# A minibinder against a PadR-type regulator domain

The surface this binder covered was mostly helical, with hydrophobic side chains lying among several arginines and a glutamate. It belongs to a protein from a Thermoproteota archaeon that contains a PadR transcription regulator N-terminal domain.

Target sequence: MAPGRGPEMGRRWRWGARGAGLYGLYPTLVLLMISKGHTHGYEIKRRIEELTGSPLPEGLIYVTLRRLEASGLVVSTPVPGDPRGKRVYQLTPAGWQVLSARLAELRAMKGFIDAVLRFYEGGP

Starting binder, 93 residues in three helices: SIDFSNLSPDEIDEAIREAAKEDIKRLNEVISELRDNGDSLSRREIALLYLELIELYLILQGLQDTGKIPASSGIVDYAYDALVELFNRFIAQ

In silico complex, binder last:
């Protein structure tokens, strides 16, 4: 039983109040950018910002990359001789598998959204 | 929207976890609704529940992929199963 038995039925979708979902997608976007050849943290961050149209906190990319590495989804190597300790990131086999699964899940969600929109637009 | 622009990485993690806390409670409510009243839900109600749970699922799978939720907890699978059930009910109508 949805709480929407009254005039304010159900939980309304509010993108602004619930924007945390975009940040939940962020690890998948990081894996995606690495799969496309964007191997440095700053470059990955900029490409995600371009894709999403939303600025991202500076440190979020580096924490995310560290956690993905600890989870075995990416590996990094230092750039030889780089004075700033710049690192190059690559997907592991597990990282490729996770990326593939997450993209398939996103495609299924898009299919659902498309079905809803077509049903609504195809009214009488 | 959640504005993370002024938050440290640790503050971002806490904000994400807090946003997910009520959504996990809501997940249990949605699953109970599906079990108890699923056959009486309208297509519109199914679609709204699905859209509500997409955000929760994205949060949870992101937390799992970054090691903040163990895969053995089963909670990401639980949330995904709810999405699959809602989708199947939507297309069945």
């Amino acid at each position: 039983m949805a709480p929407g038995r009254g005039p304010e039925m159900g939980r309304r979708w509010r993108w602004g109040a619930r924007g945390a979902g975009l940040y939940g997608l962020y690890p998948t976007l990081v894996l995606l950018m690495i799969s496309k050849g964007h191997t440095h943290g700053y470059e990955i961050k900029r490409r995600i910002e371009e894709l999403t149209g939303s600025p991202l906190p500076e440190g979020l990319i580096y924490v995310t990359l560290r956690r993905l590495e600890a989870s075995g989804l990416v590996v990094s190597t230092p750039v030889p001789g780089d004075p700033r300790g710049k690192r190059v990131y690559q997907l592991t086999p597990a990282g490729w598998q996770v990326l593939s699964a997450r993209l398939a899940e996103l495609r299924a969600m898009k299919g659902f959204i498309d079905a809803v929109l077509r049903f609504y637009e195809g009214g009488p | 929207s959640i504005d993370f622009s002024n938050l440290s990485p640790d503050e971002i993690d806490e904000a994400i976890r807090e946003a997910a806390k009520e959504d996990i409670k809501r997940l249990n409510e949605v699953i109970s609704e599906l079990r108890d009243n699923g056959d009486s839900l309208s297509r519109r109600e199914i679609a709204l529940l699905y859209l509500e749970l997409i955000e929760l699922y994205l949060i949870l799978q992101g937390l799992q992929d970054t090691g903040k939720i163990p895969a053995s907890s089963g909670i990401v699978d639980y949330a995904y199963d709810a999405l699959v059930e809602l989708f199947n009910r939507f297309i069945a109508q």

Every structure and binding effect we will see was computed, and none was measured. In each round a script made one mutation in the best design so far, the incumbent, and the two were compared.

## Aspartate in place of Ser1

Aspartate in place of Ser1 probably impaired binding severely. At the binder's N-terminus, serine had only grazed the target's Ala17. The variant could not be placed reliably on the target, and so faint an original contact does not explain why. The starting design stayed.

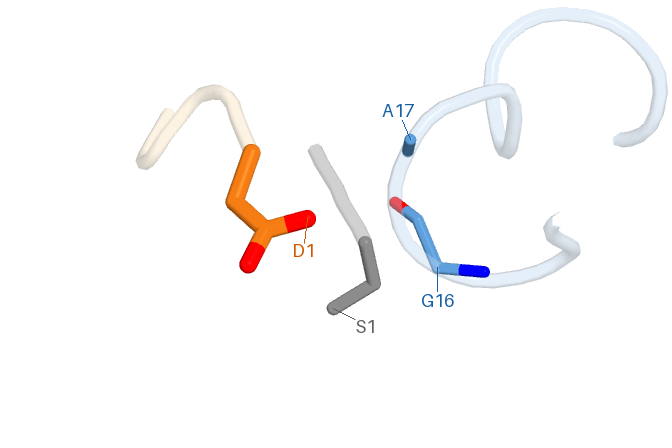
Aspartate in place of Ser1, overlaid on the earlier pose near Gly16 and Ala17, with the old side chain gray, the new one orange and target residues blue. Dashes in these pictures mark polar contacts in a single prediction; the discussion ignores those that don't recur across predictions.

## Isoleucine in place of Phe4

Introduced into this binder, isoleucine in place of Phe4 was a major predicted setback. From the opening loop, the phenylalanine had rested against the target's Tyr23 and Pro57, and without it no trustworthy pose emerged. Flat aromatic rings sit well against tyrosine and proline, and a shorter, branched side chain may have been unable to span them.

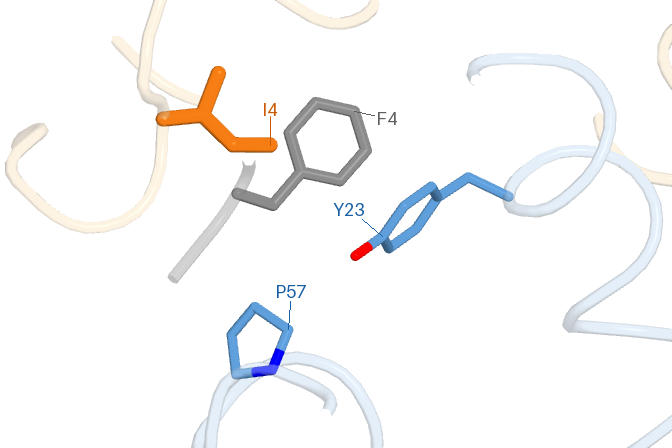
Isoleucine in place of Phe4, overlaid on the earlier pose beside the target's Tyr23 and Pro57.

## Methionine in place of Tyr50

For methionine in place of Tyr50, the call was that predicted binding went up. This helix 2 tyrosine had leaned on the target's Phe112, while methionine reached both Phe112 and Val116. The binder also shifted. Its Asp10 formed a salt bridge with the target's Arg66, its Phe4 traded Tyr23 for Leu60, and its Ile12 met Gly59 as Pro9 let go. Perhaps a less bulky side chain let the helices settle differently. This variant became the incumbent.

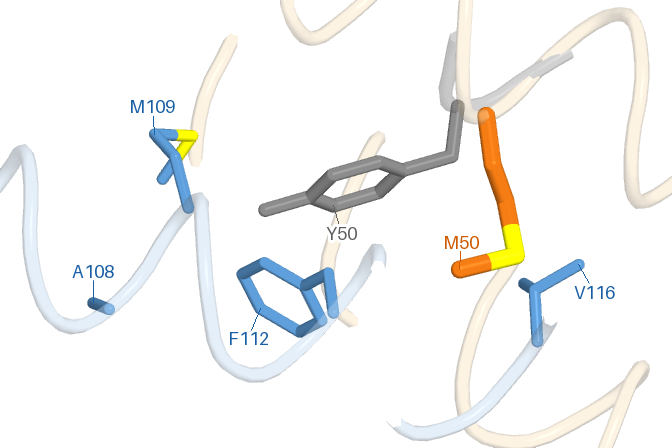
Methionine in place of Tyr50, with the target's Met109, Phe112 and Val116.

## Tyrosine in place of Ile59

Tyrosine in place of Ile59 probably weakened binding a great deal. In helix 2, isoleucine had nestled against the target's Tyr23 and Gly24. Tyrosine kept those contacts and added Ala20, but the binder's Asp23 lost its hydrogen bond to the target's Tyr23. The large ring may have crowded a spot better suited to a compact side chain.

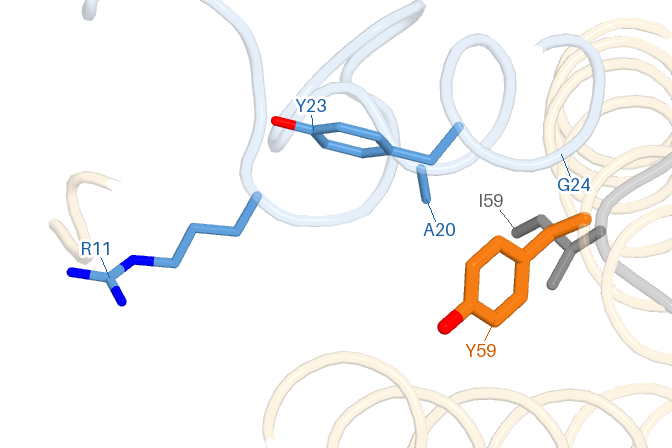
Tyrosine in place of Ile59, with the target's Ala20, Tyr23 and Gly24.

## Histidine in place of Asp65

In this binder, histidine in place of Asp65 was a severe setback for modelled binding. Near the end of helix 2, aspartate had made a salt bridge with the target's Arg102 and a backbone hydrogen bond to Ser71. The variant had no dependable pose. Histidine is bulkier and mostly uncharged, so losing the charge pair is a plausible cause.

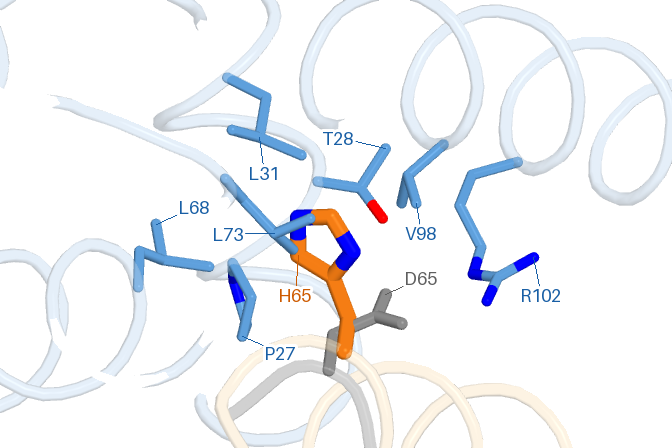
Histidine in place of Asp65, overlaid on the earlier pose among target residues including Pro27, Leu68 and Arg102.

## Tyrosine in place of Leu58

The prediction for tyrosine in place of Leu58 was that binding fell sharply. The helix 2 leucine had only brushed the target's Gly24, Leu25, Leu106 and Met109, and tyrosine pressed more closely against the last three. Elsewhere, the binder's Gln61 gained a hydrogen bond to Arg102, while its Phe4 lost Leu60. Closer contact did not help, perhaps because this hydrophobic recess accommodated a rigid ring and its hydroxyl poorly.

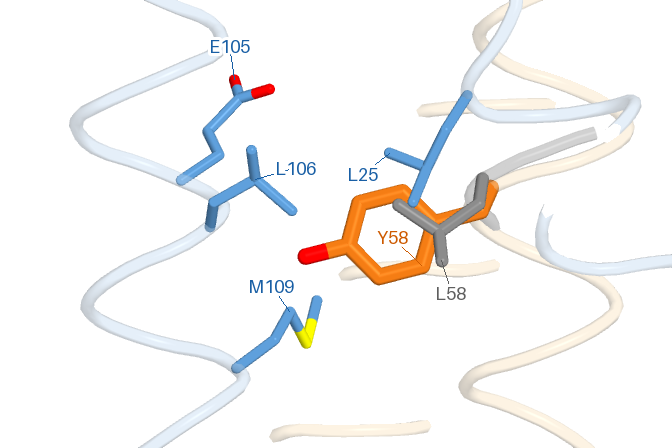
Tyrosine in place of Leu58, with the target's Leu25, Leu106 and Met109.

## Glutamate in place of Asp36

Glutamate in place of Asp36 probably made no difference to binding. Neither acid at this helix 1 position made lasting contact with the target, and the charge was conserved. A hydrogen bond appeared between the binder's Gln61 and the target's Arg102 without evident benefit, so the Met50 design remained the incumbent.

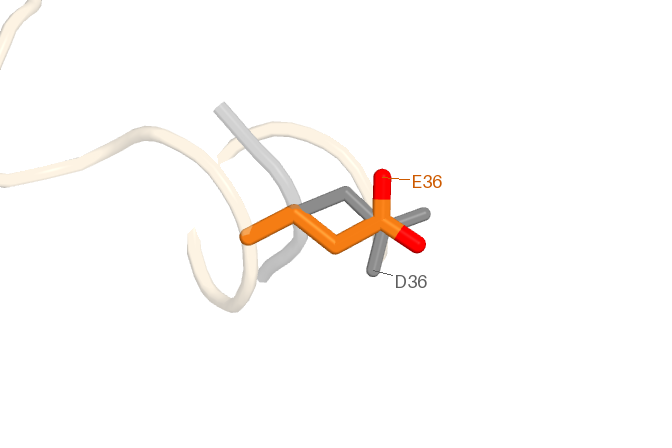
Glutamate in place of Asp36, with no target residue near enough to draw.

## Arginine in place of Gln61

Introduced into helix 2, arginine in place of Gln61 was an improvement for predicted binding. Glutamine had lain against the target's Arg102 and hydrogen-bonded to Glu105. Arginine touched both and made a salt bridge with Glu105, which apparently outweighed the nearby positive charge of Arg102.

At the other end of the helix, the binder's Arg43 gained a hydrogen bond to the backbone of the target's Phe119, its Ile46 met that residue, and its Arg44 met Tyr120. Meanwhile its Met50 left Phe112 and its Phe90 left Phe119. The new incumbent carried Met50 and Arg61.

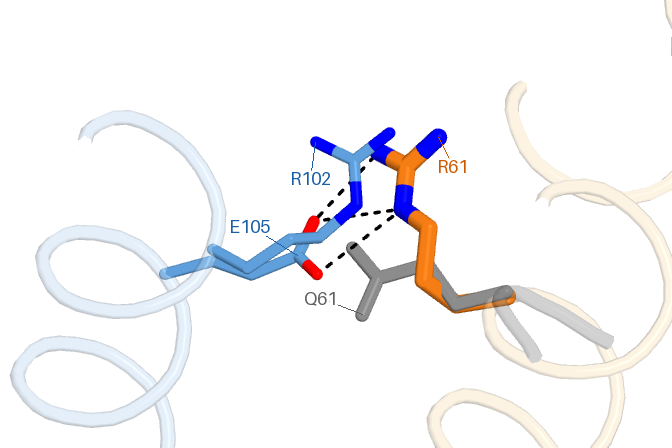
Arginine in place of Gln61, with the target's Arg102 and Glu105.

## Glutamate in place of Phe87

With glutamate in place of Phe87, computed binding was down. From helix 3, phenylalanine had covered the target's Phe112, Ala115 and Val116, whereas glutamate kept only Phe112. Other binder residues picked up contacts on that patch, but Arg43, Arg44 and Ile46 lost their links to the target's Phe119 and Tyr120. Burying a carboxylate against a nonpolar surface is costly, which likely contributed.

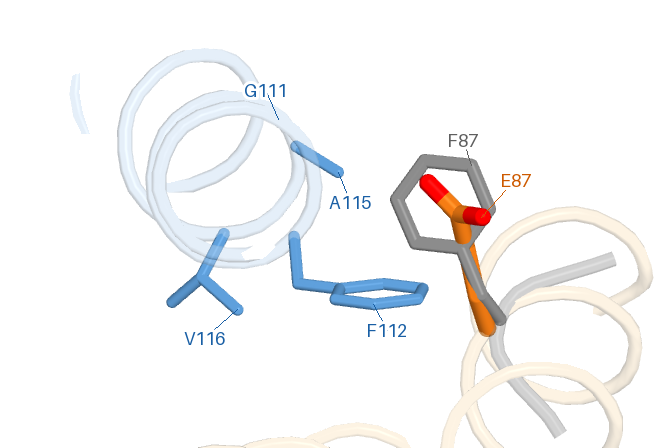
Glutamate in place of Phe87, with the target's Phe112, Ala115 and Val116.

## Methionine in place of Ala47

Methionine in place of Ala47 probably impaired binding. The helix 2 alanine had sat against the target's Tyr120, while methionine reached Val116 instead. The binder's Phe90 gained Val116 and Phe119, but the same links from its Arg43, Arg44 and Ile46 disappeared. A small side chain may be what let this end of the helix lie close.

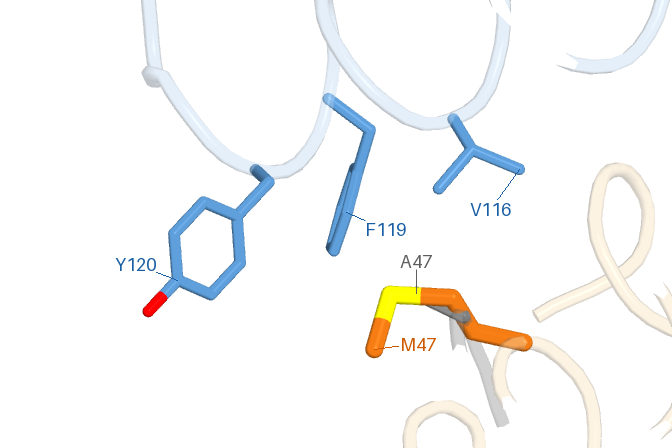
Methionine in place of Ala47, with the target's Val116, Phe119 and Tyr120.

## Isoleucine in place of Glu22

Placed in helix 1, isoleucine in place of Glu22 was a setback for expected binding. Neither residue held any steady contact with the target, yet the pose moved, with the same gains at the binder's Phe90 and losses at its Arg43, Arg44 and Ile46. The effect seemed indirect, and the contacts do not reveal how it arose.

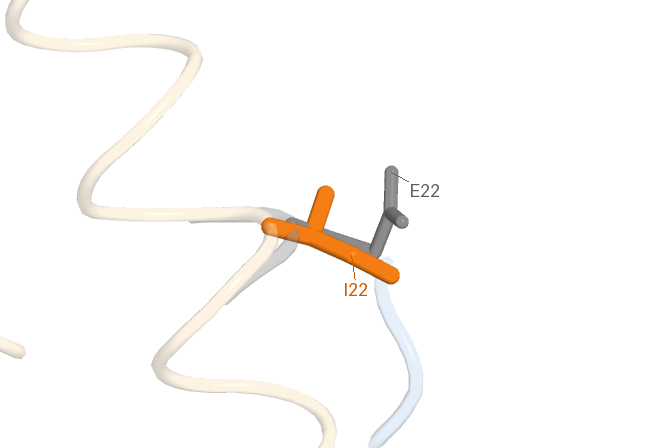
Isoleucine in place of Glu22, with no target residue within drawing range.

## Phenylalanine in place of Ile46

The call for phenylalanine in place of Ile46 was that modelled binding stayed flat. Both side chains reached from helix 2 to the target's Phe119, suggesting that either hydrophobic shape would serve. The binder's Leu58, Phe87 and Ile91 gave up some contact without a clear penalty. The incumbent kept isoleucine.

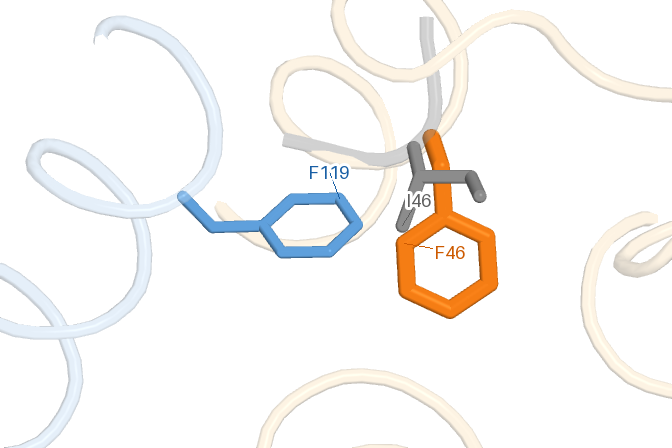
Phenylalanine in place of Ile46, beside the target's Phe119.

## Proline in place of Asp13

Proline in place of Asp13 probably did great harm to binding. In helix 1, aspartate had touched the target's Val63 and formed a salt bridge with Arg67, and proline did neither. The pose shifted, and the binder's Phe4, Asp10 and Ile12 lost Pro57, Arg66 and Gly59 respectively, though its Glu55 gained Ala20. Proline both removes the charge and lacks the backbone hydrogen that a helix uses, so either could be responsible.

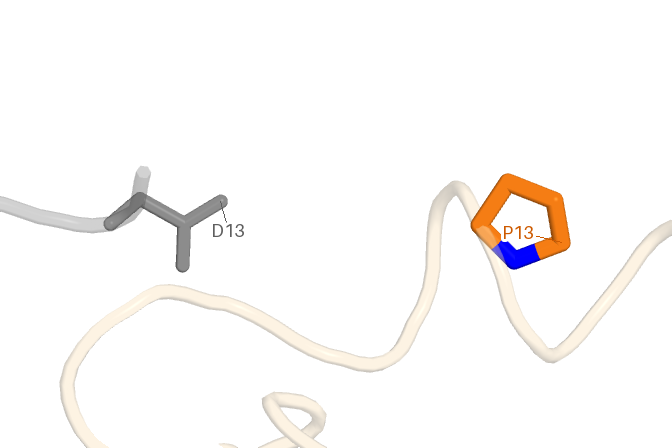
Proline in place of Asp13, with the earlier binder overlaid on the new pose and no target residue close enough to draw.

## Phenylalanine in place of Lys68

Introduced into the loop after helix 2, phenylalanine in place of Lys68 was a predicted improvement. Lysine had held a positive charge close to the target's Arg67. Phenylalanine removed that repulsion and settled against Arg67 and Val63. The binder's Asp13 also gained a salt bridge with Arg66, and its Gly67 a backbone hydrogen bond to Arg67. Charge relief and new packing may both have helped. Phe68 joined Met50 and Arg61 in the incumbent.

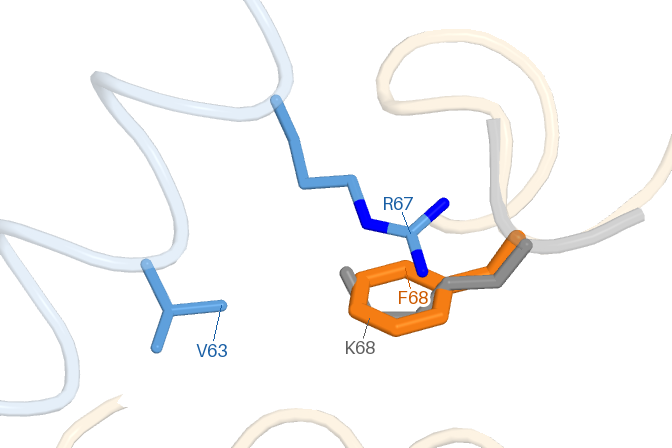
Phenylalanine in place of Lys68, with the target's Val63 and Arg67.

## Arginine in place of Tyr57

For arginine in place of Tyr57, predicted binding was level. The helix 2 tyrosine had hydrogen-bonded to the target's Glu105 and lain against Glu105 and Met109. Arginine made a salt bridge with the former and still touched the latter, while the binder's Tyr80 gained Phe112. Each side chain offers a nonpolar body and a polar tip, so they apparently did the same job. Tyrosine stayed.

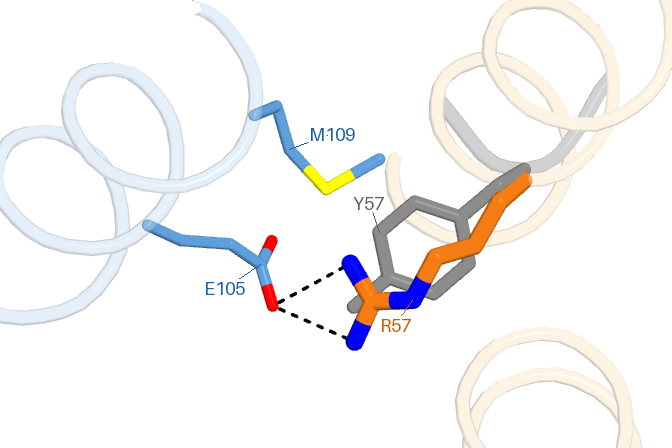
Arginine in place of Tyr57, with the target's Glu105 and Met109.

## Aspartate in place of Glu55

Aspartate in place of Glu55 probably left binding unchanged. By now this helix 2 glutamate only skimmed the target from Arg18 to Gly21, and aspartate just as lightly met Trp13 and Arg18. The binder's Leu48 lost Tyr120 and its Phe68 lost Val63, at no evident cost. Shortening a loosely engaged acid seemed to matter little, and glutamate was kept.

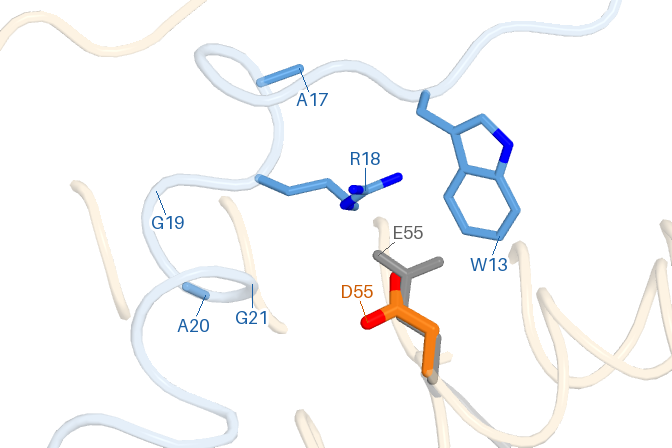
Aspartate in place of Glu55, with the target's Trp13 and Ala17 through Gly21.

## Glutamine in place of Arg17

In this binder, glutamine in place of Arg17 was a neutral change for computed binding. The helix 1 arginine had stood near the target's like-charged Arg67, which glutamine merely grazed. Unlike the mutation at position 68, this one removed a charge without adding real packing, which may explain the difference. The incumbent stood.

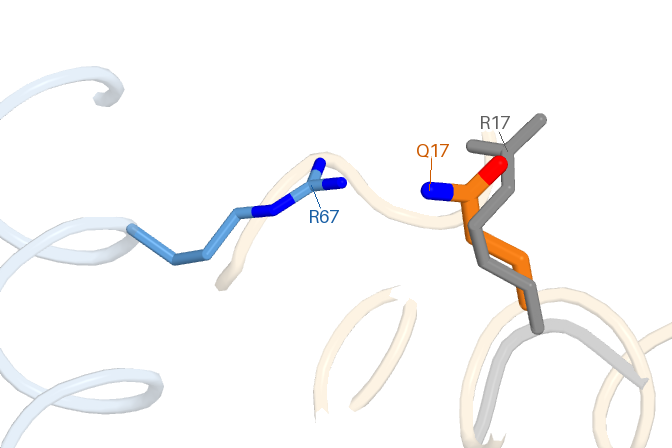
Glutamine in place of Arg17, near the target's Arg67.

## Histidine in place of Met50

The prediction for histidine in place of Met50 was that binding held steady. Both residues met the target's Val116 from helix 2, and nothing else changed at the interface. The position therefore did not seem to need methionine specifically. Both are smaller than the original tyrosine, consistent with bulk having been the issue. Methionine stayed.

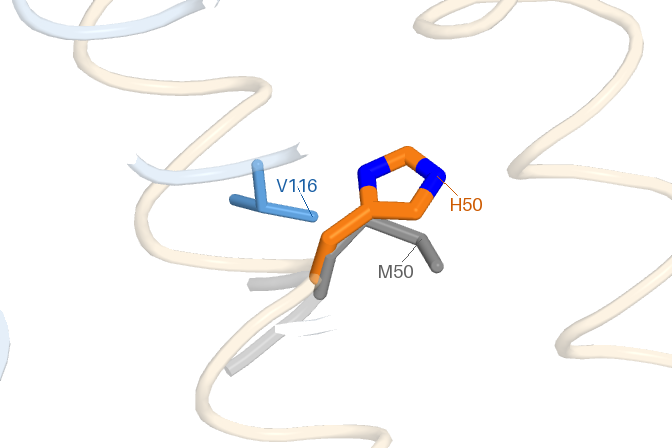
Histidine in place of Met50, beside the target's Val116.

## Glutamate in place of Asp13

Glutamate in place of Asp13 probably had no real effect on binding. The longer acid kept helix 1's contact with the target's Val63 and its salt bridges to Arg66 and Arg67, and small gains elsewhere did not tip the balance. Set beside proline, this suggests that either acid would do in an intact helix. The incumbent kept aspartate.

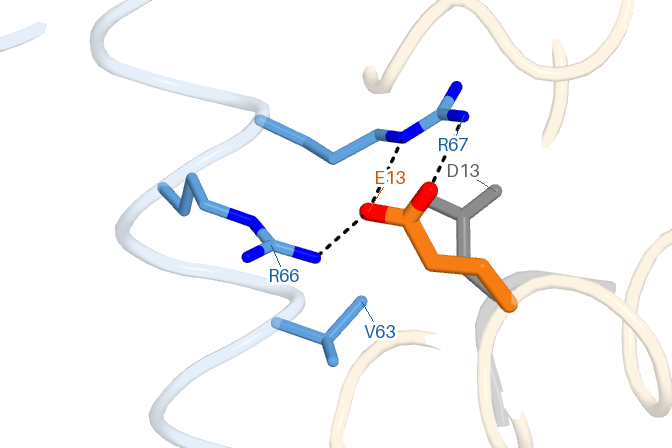
Glutamate in place of Asp13, with the target's Val63, Arg66 and Arg67.

## What this target wants from a binder

The best design combined methionine in place of Tyr50, arginine in place of Gln61 and phenylalanine in place of Lys68. It was predicted to bind far better than the starting design, with a confidently modelled interface.

Final sequence: SIDFSNLSPDEIDEAIREAAKEDIKRLNEVISELRDNGDSLSRREIALLMLELIELYLILRGLQDTGFIPASSGIVDYAYDALVELFNRFIAQ

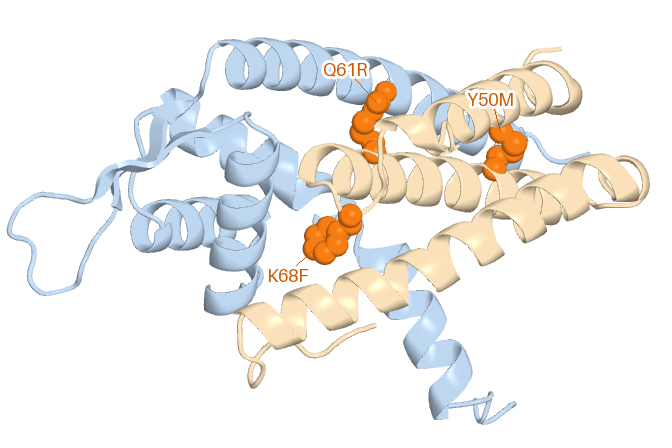
The whole final complex, with the target pale blue, the binder pale orange and the side chains that differ from the start as orange spheres.

The predictions favored nonpolar cover for the target's helix from Met109 to Tyr120. On the binder, that meant phenylalanine at 87, isoleucine or phenylalanine at 46, a small residue at 47, and something less bulky than tyrosine at 50. Designs that lost the links from binder positions 43, 44 and 46 to the target's Phe119 and Tyr120 fared worse.

They also favored matched charges: an acid at binder position 13 for the target's Arg66 and Arg67, aspartate at 65 for Arg102, and arginine at 61 for Glu105, supported by tyrosine or arginine at 57. Aromatic rings suited the binder's loops, at 4 against the target's Pro57 and Leu60, and at 68 against Val63 and Arg67.

The predictions argued against tyrosine at binder positions 58 and 59, an acid at 87, proline at 13 and lysine at 68. Even positions with little or no target contact, such as Ser1 and Glu22, were not automatically free to change.